# Antibody mutations against a STAS domain-containing protein

The target is a STAS domain-containing protein from Gammaproteobacteria.

Target sequence: MTVSISQTADFQVFGFSKDLTIFNVHDCLEQLQPVLEKKPEKVLLDLSEIEDIDTAGLQLVWWLVLQLQQQGMAKVTGADNGVVQRLLDIYQFEFPDNLE

Starting antibody Fv, numbered sequentially along each chain: VH: QVQLQQSDAELVKPGASVKISCKASGYNADFYNLHWAKQKPEQGLEWIGYIQLVTGKAKYNEKFKGKATLTADKSSSTAYMQLNSLTSEDSAVYFCKRGSHGHWGQGTTLTVSS VL: DIQMTQSPASLSVSVGETVTITCRASENIGNRVAWYQQKQGKSPQLLVYAASRLKDGVPSRFSGSGSGTQYSLKINSLQSEDFGSYYCQHYFYVPLTFGGGTRLEIK

This is the structural model for those sequences.
């Protein structure tokens, strides 16, 4: 399982680990869907355990941030390893309001 | 707008431990990672690591693993850094800062003296 | 780990002069560079981030530039309050590292 779902205080945490690629983004979204339907108000997307990510993985994270920000706060943290940063640099992209 | 208030200067003996605090306040304080840095005049600035205030998760510079332990109190938006097995090489000013390149606390001077 | 090599280590200049401080990264860091000013006995203050973006409230005589592995901080028409130490820092990936610093002194 490459996505973990946890809660601490009033924050919903989505932890992404190992691979987040075209081969599993659909499975990750399926696992997240029941929680997304509850419209959580404060969400943290944690990329700190990612070992491999591709464009599909980046698109999923970005899409989640955009959806979650429509009804609350959503921020990315842990996008601080070379695998993630090199992909972001290729696209000249930064997550808004990063927690790094 | 952002405020980081660090605990007072410490004078401690070699071999002891010390715990330095950094309280974050202001807009969205509990969403930010708090980073720690060490400054000695001859060595400049060194990054120690960070802690996520909300989750309590920390990342460390390998150089400081075993020396520093980062913790957080989620309810008060306060981060702590414990320094173990102190020697004179640990005498420095320690800063917390908000995010990878954000606002800095005022610094906490640690003096390790026999 | 990424090394940041900052130069010069010190510089003695007069008010009104223009100064350029440089940092070289050991690898491409995608413009994830911050520049700080630190006055004696104080904490560092952010001047520039993302290589060239000026923090709100910082005077326009400060500017940052560069890409890839080479980055610079330029201070036009120095004022008396600009003397102190300057540091670059990358934030591309952990561990974060700082340049060795530049002490800017009155001539």
């Amino acid at each position: 399982m490459t996505v973990s779902i946890s809660q601490t205080a009033d924050f919903q945490v989505f932890g992404f680990s190992k691979d987040l690629t075209i081969f599993n983004v659909h499975d990750c979204l399926e696992q997240l869907q029941p929680v997304l339907e509850k419209k959580p108000e404060k969400v943290l997307l944690d990329l700190s355990e990612i070992e491999d990510i591709d464009t599909a993985g980046l698109q999923l994270v970005w899409w989640l941030v955009l959806q979650l920000q429509q009804q609350g706060m959503a921020k990315v943290t842990g996008a601080d390893n070379g695998v993630v940063q090199r992909l972001l640099d290729i696209y000249q992209f930064e997550f808004p309001d990063n927690l790094e | 707008q952002v405020q980081l208030q660090q605990s007072d200067a410490e004078l401690v003996k070699p071999g002891a431990s010390v715990k330095i605090s950094c309280k974050a306040s202001g807009y969205n304080a509990d969403f930010y990672n708090l980073h720690w840095a060490k400054q000695k005049p001859e060595q400049g600035l060194e990054w120690i690591g960070y802690i996520q205030l909300v989750t309590g998760k920390a990342k460390y510079n390998e150089k400081f693993k075993g020396k520093a332990t980062l913790t957080a109190d989620k309810s008060s938006s306060t981060a702590y850094m414990q320094l173990n097995s102190l020697t004179s090489e640990d005498s420095a000013v320690y800063f917390c800062k908000r995010g990878s390149h954000g606002h800095w606390g005022q610094g906490t001077t640690l003096t390790v003296s026999s | 780990d990424i090394q940041m090599t900052q130069s010069p280590a010190s510089l003695s200049v007069s008010v009104g002069e223009t100064v350029t401080i440089t940092c070289r990264a050991s690898e491409n860091i995608g413009n994830r560079v911050a520049w700080y000013q630190q006055k004696q006995g104080k904490s560092p203050q952010l001047l520039v981030y993302a290589a060239s973006r000026l923090k709100d409230g910082v005077p326009s005589r400060f500017s940052g530039s560069g890409s890839g592995t080479q980055y610079s901080l330029k201070i036009n028409s120095l004022q008396s309050e600009d003397f102190g130490s300057y540091y670059c820092q990358h934030y591309f990936y952990v561990p974060l590292t700082f340049g060795g610093g530049t002490r800017l002194e009155i001539k």

All structures and binding outcomes here are computed predictions, not measurements.

## VL CDR3 and the VH loops

Trial 1 makes Q to S at VH position 52 and F to S at VL position 92. Per the model, the pair probably lowers affinity sharply. VH Q52 only grazes target L44, D46 and T77, whereas VL F92 rests against helix residues Q85, R86 and D89. Serine may be too small to replace that ring, but the variant has no reliable pose to examine. The starting design remains the running best.

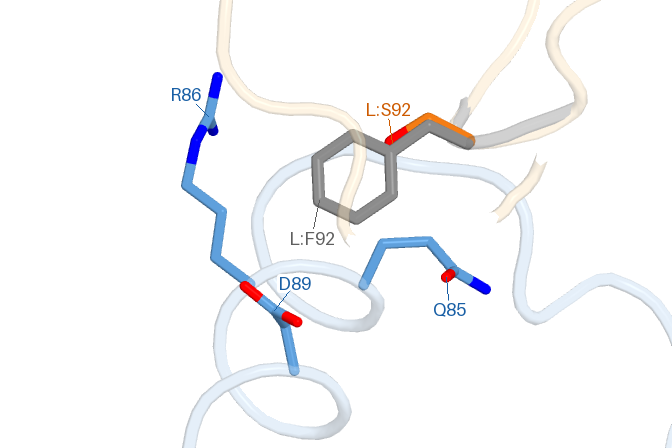
F to S at VL position 92, overlaid on the earlier pose near target Q85, R86 and D89, with the old side chain gray, the new one orange and target residues blue. Dashes in these pictures mark polar contacts in a single prediction; some don't hold up in repeat predictions, and the text doesn't count them.

In trial 2, the binder is changed by F to Q at VH position 31 and F to L at VL position 92. Severe impairment of binding is predicted to follow. VH F31 lies among target F11, K42, L44, M73, K75 and L99, a largely nonpolar patch that plausibly suits glutamine poorly. However, VL F92 loses its ring too, and no dependable pose emerges.

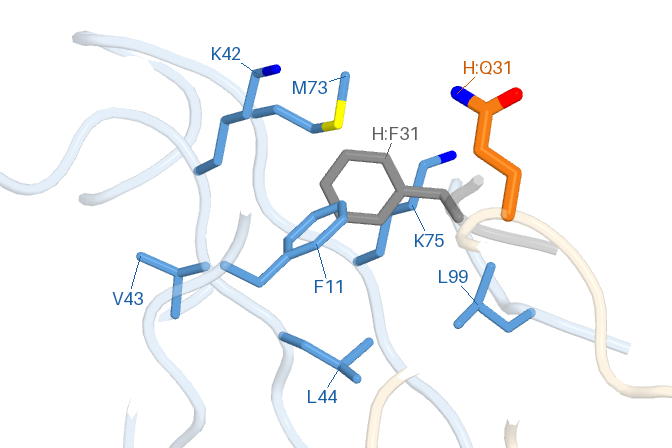
F to Q at VH position 31, near target F11, L44, M73 and L99.

Should trial 3's V to I at VH position 54 and Y to R at VL position 93 be made, recognition is expected to deteriorate greatly. VH V54 touches target F11, and VL Y93 lies against target N81 and G82. Added bulk or charge could disturb these fits, though the model cannot place the variant convincingly.

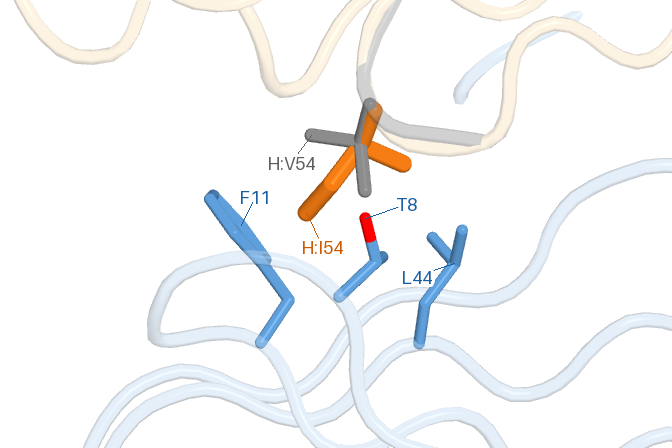
V to I at VH position 54, overlaid on the earlier pose near target T8, F11 and L44.

## VH CDR1 and the target's strands

Trial 4 combines F to Y at VH position 31 with Y to L at VH position 50. Predicted engagement with the target intensifies greatly. Y31 keeps target F11, M73 and L99 but loses K42, L44 and K75, while L50 gives up tyrosine's hydrogen bond and packing with target D80. VL Y93 gains a hydrogen bond to target R86, but these contacts hardly explain so large a gain. Both mutations enter the running best.

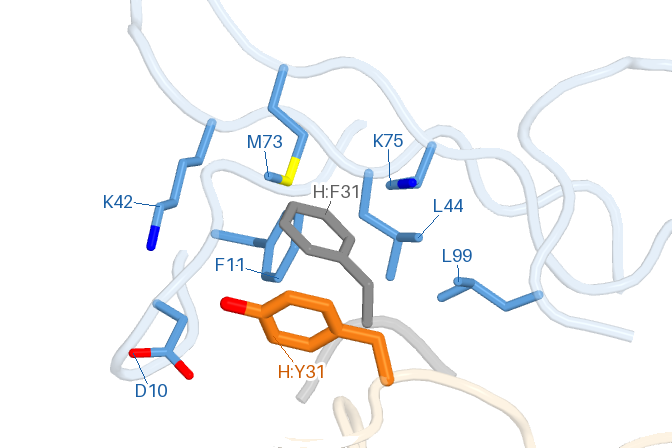
F to Y at VH position 31, near target F11, M73, K75 and L99.

Trial 5 pairs Y to F at VH position 31 with K to A at VL position 55. Judged against the running best, it confers diminished predicted binding. F31 regains target K75, and VL position 55 has no persistent target contact with either residue. The contacts leave the decline unexplained, and neither mutation is kept.

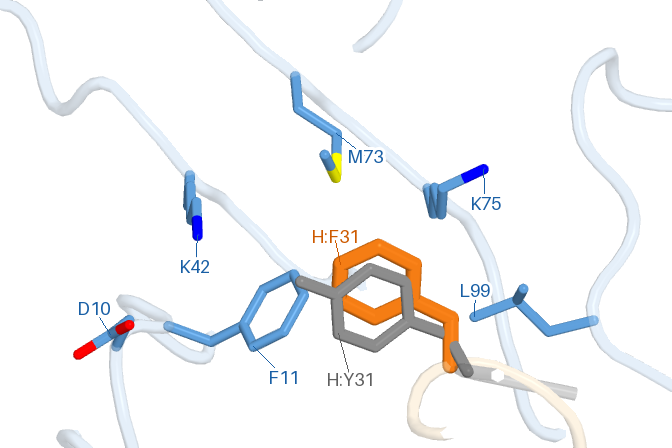
Y to F at VH position 31, near target F11, M73, K75 and L99.

Introducing Y to W at VH position 32 and N to D at VH position 33, in trial 6, raises predicted affinity. The larger W32 ring reaches target K75 as well as L99. Position 33 exchanges a backbone hydrogen bond with target L99 for a hydrogen bond to T77. The added packing may help offset D33's proximity to the like-charged target D80 and the loss of hydrogen bonds to target E100 and R86. This becomes the running best.

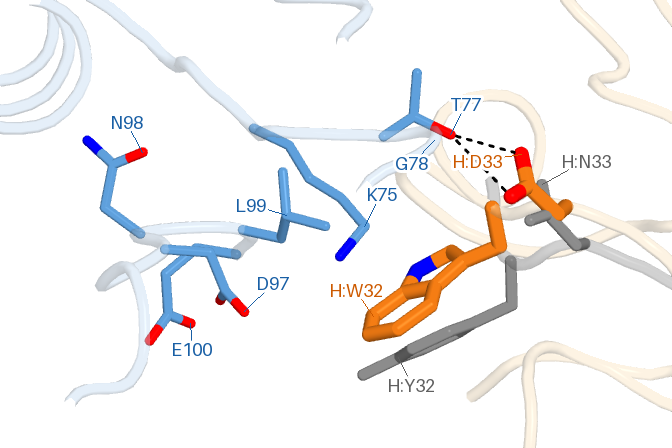
Y to W at VH position 32 and N to D at VH position 33, near target K75, T77 and L99.

Trial 7 makes D to L at VH position 30 and W to Y at VH position 32. The model suggests this lowers affinity steeply. L30 still touches target F11 and removes a like-charge encounter with D10. Y32 hydrogen-bonds to the target L99 backbone but no longer reaches K75, and VH Y31 loses target K42 and its hydrogen bond to the M73 backbone. A looser loop fit may be responsible.

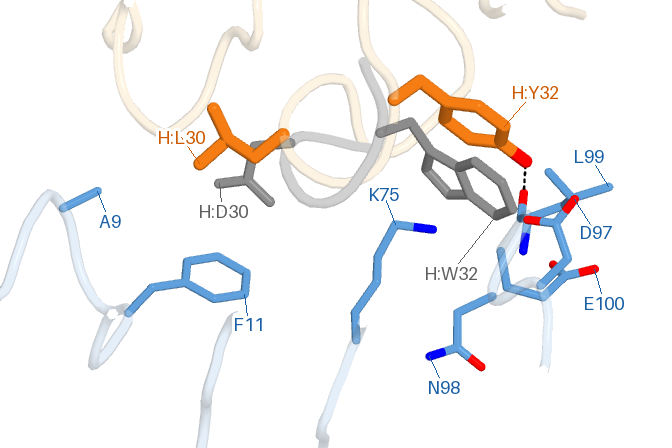
D to L at VH position 30 and W to Y at VH position 32, near target F11, K75 and L99.

## VH CDR2 and the target's acidic residues

In trial 8, the binder receives T to V at VH position 55 and K to W at VH position 59. The predicted result is heavily impaired binding. T55 sits against target V13, and K59 forms a salt bridge with target D80. Tryptophan cannot supply that charge, a possible cause, although the variant yields no trustworthy pose.

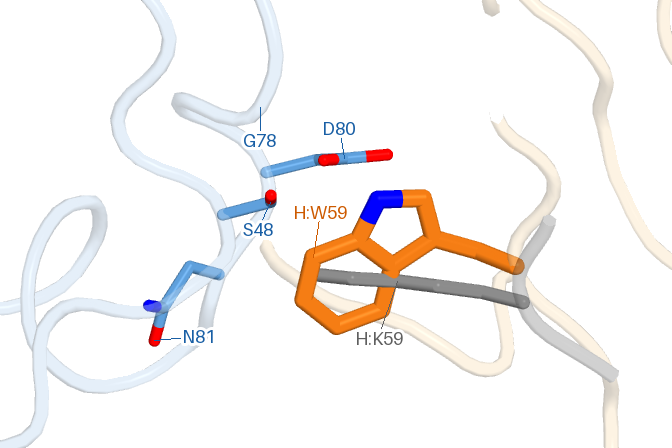
K to W at VH position 59, near target S48, D80 and N81.

If trial 9's K to A at VH position 57 and K to S at VH position 59 are made, modelled recognition deteriorates drastically. K57 forms salt bridges with target D46 and E49, and K59 with D80. The variant's placement is uncertain, but short, neutral side chains are presumably a poor match for this acidic surface.

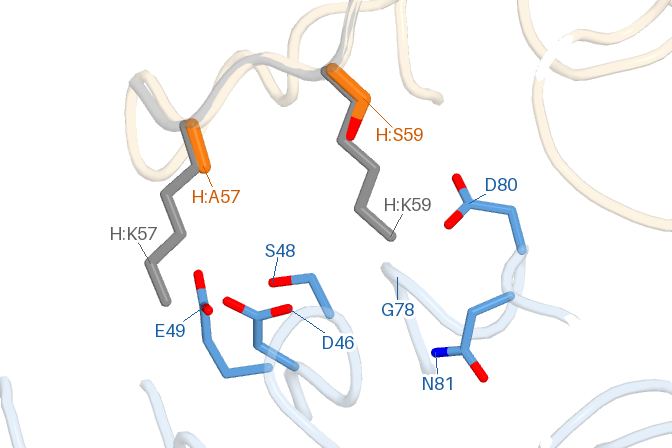
K to A at VH position 57 and K to S at VH position 59, overlaid on the earlier pose near target D46, E49 and D80.

## The CDR1 loops and VH position 50

Trial 10 combines Y to F at VH position 31 with R to K at VL position 32. Predicted engagement with the target strengthens. F31 gives up the hydroxyl's hydrogen bond to the target M73 backbone and adds packing against A74, while VL K32 preserves the hydrogen bond to target Q85. The same VH mutation accompanies a decline in trial 5, so its partner mutation or the surrounding loop probably matters. Both mutations join the running best.

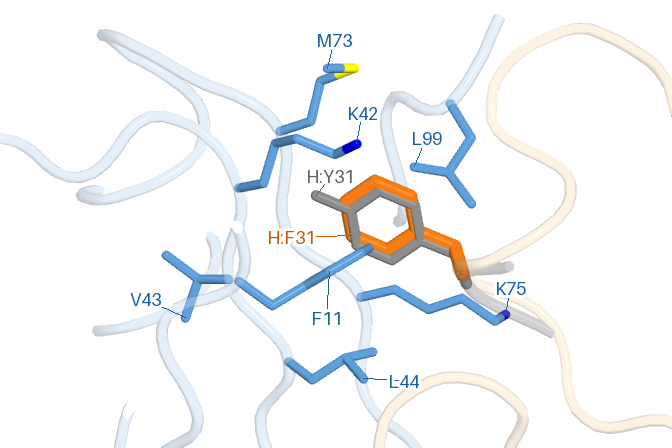
Y to F at VH position 31, near target F11, K42, M73, K75 and L99.

Trial 11 pairs D to T at VH position 33 with K to H at VL position 32. Compared with the running best, it confers far weaker predicted binding. VH D33 hydrogen-bonds to target T77, and VL K32 to target Q85. The replacements may lack the reach or geometry for these bonds, but no credible pose is available to check.

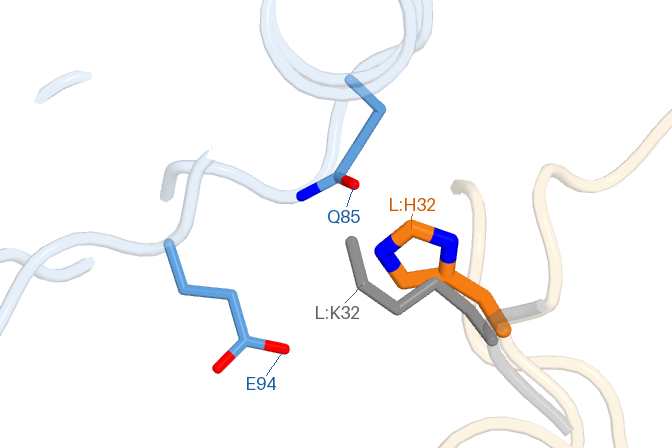
K to H at VL position 32, overlaid on the earlier pose near target Q85 and E94.

Introducing N to Y at VH position 28 and L to V at VH position 50, in trial 12, lowers predicted affinity. Y28 meets target M73 and L99 just as asparagine does, and V50, like leucine, only brushes target D80. VH W32 loses its packing on target L99, suggesting an indirect cost.

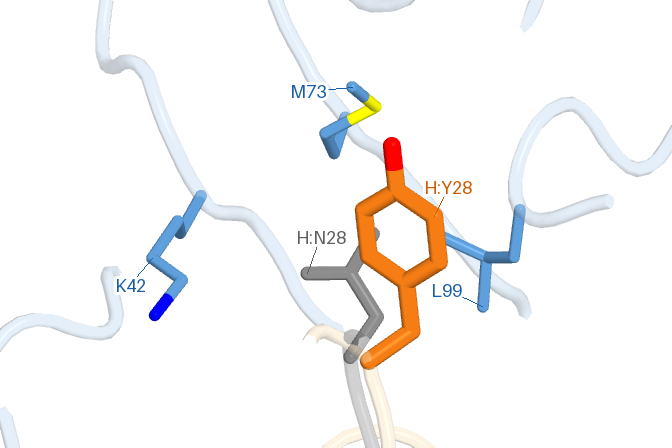
N to Y at VH position 28, near target K42, M73 and L99.

Trial 13 makes F to M at VH position 31 and L to E at VH position 50. According to the model, this probably reduces affinity. Flexible M31 keeps target F11, M73 and K75 but loses K42, A74 and L99. E50 puts a negative charge beside target D80, and VH K59's salt bridge to D80 disappears. Both poorer packing and repulsion could contribute.

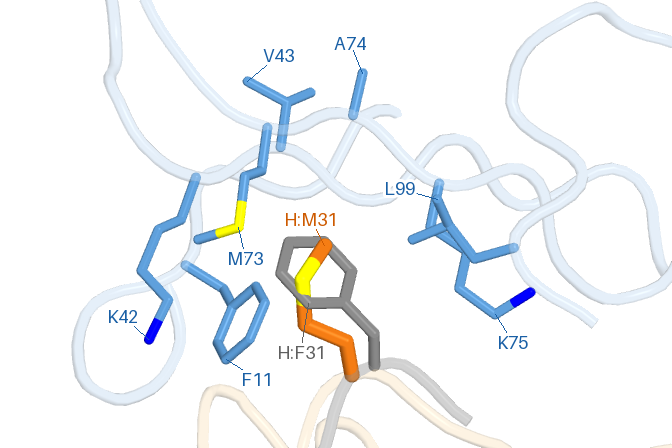
F to M at VH position 31, near target F11, K42, M73, A74 and L99.

## The VL loops and the target's helix

In trial 14, the binder is changed by K to T at VH position 57 and F to M at VL position 92. A large impairment of binding is computed. VH T57 loses the salt bridges to target D46 and E49, and VH Q52 loses its hydrogen bond to D46. VL M92 keeps target Q85 and R86 but misses D89. New contacts elsewhere apparently cannot compensate.

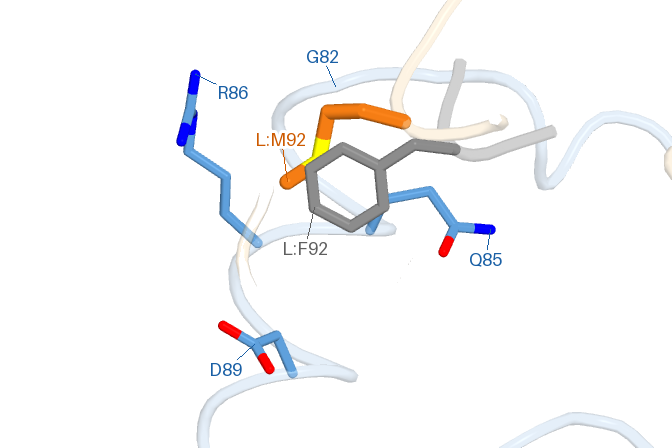
F to M at VL position 92, near target Q85, R86 and D89.

Should trial 15's R to Q at VL position 53 and Y to L at VL position 93 be made, recognition is predicted to deteriorate. Q53 loses arginine's marginal contact with target E94. L93 keeps target G82 but trades N81 for Q85, while VH K59 stops packing against target S48 and D80. These losses may outweigh a new salt bridge between VH R98 and target E100.

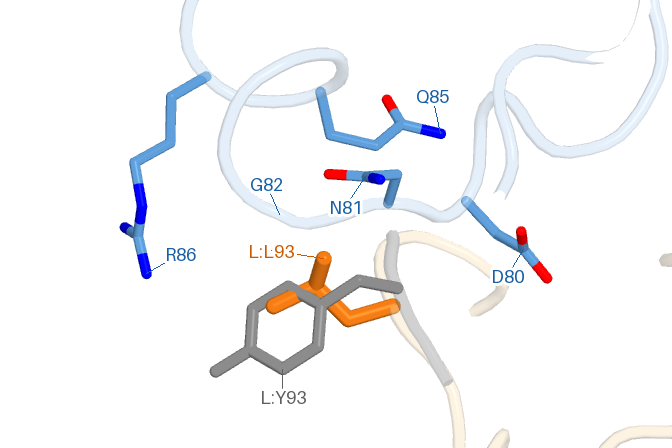
Y to L at VL position 93, near target N81, G82 and Q85.

Trial 16 combines W to Y at VH position 32 with G to V at VL position 30. Modelled engagement with the target fades sharply. VL V30 packs against target D89, which glycine scarcely reaches, and VH Y32 retains target K75 and L99. Elsewhere, VH F31 loses target A74 and VH K57 loses its salt bridge to E49. The mutated residues' own contacts do not explain the drop.

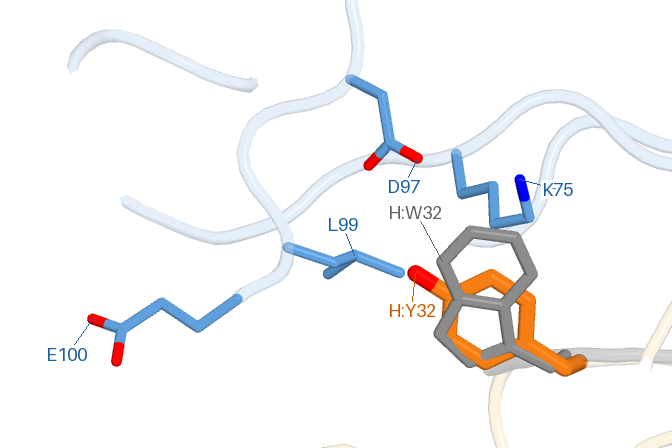
W to Y at VH position 32, near target K75 and L99.

## The whole interface

The best design overall comes from trial 10, with a confidently modelled interface and far better predicted binding than the start. It carries Y to W at VH position 32, N to D at VH position 33, Y to L at VH position 50 and R to K at VL position 32. VH position 31 is F again.

Final design: VH: QVQLQQSDAELVKPGASVKISCKASGYNADFWDLHWAKQKPEQGLEWIGLIQLVTGKAKYNEKFKGKATLTADKSSSTAYMQLNSLTSEDSAVYFCKRGSHGHWGQGTTLTVSS VL: DIQMTQSPASLSVSVGETVTITCRASENIGNKVAWYQQKQGKSPQLLVYAASRLKDGVPSRFSGSGSGTQYSLKINSLQSEDFGSYYCQHYFYVPLTFGGGTRLEIK

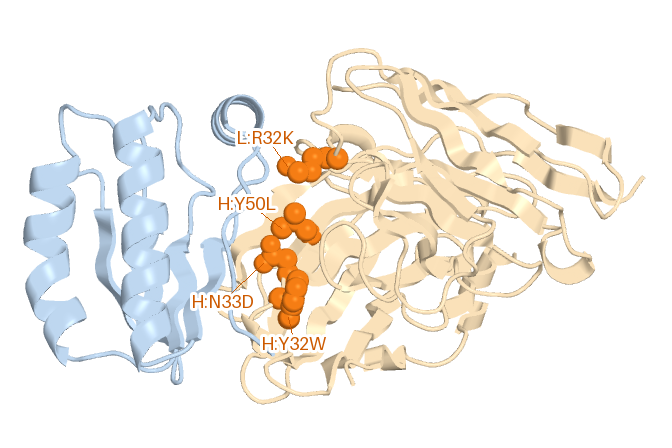
The final complex, with the target pale blue, the binder pale orange and side chains that differ from the start as orange spheres.

Every trial pairs mutations, so preferences at single positions are inferences. Against the target patch around F11, M73, K75 and L99, the predictions favor aromatic residues: F or Y at VH position 31 and W at VH position 32. They favor lysines at VH positions 57 and 59, facing target D46, E49 and D80, with leucine at VH position 50. Around the target's helix, they favor the rings of VL F92 and Y93. Hydrogen bonds from VH D33 to target T77 and from VL K32 to target Q85 complete the preferred arrangement.

The predictions argue against replacing those rings with nonaromatic side chains, shrinking VH W32, removing the VH CDR2 lysines or placing an acid at VH position 50.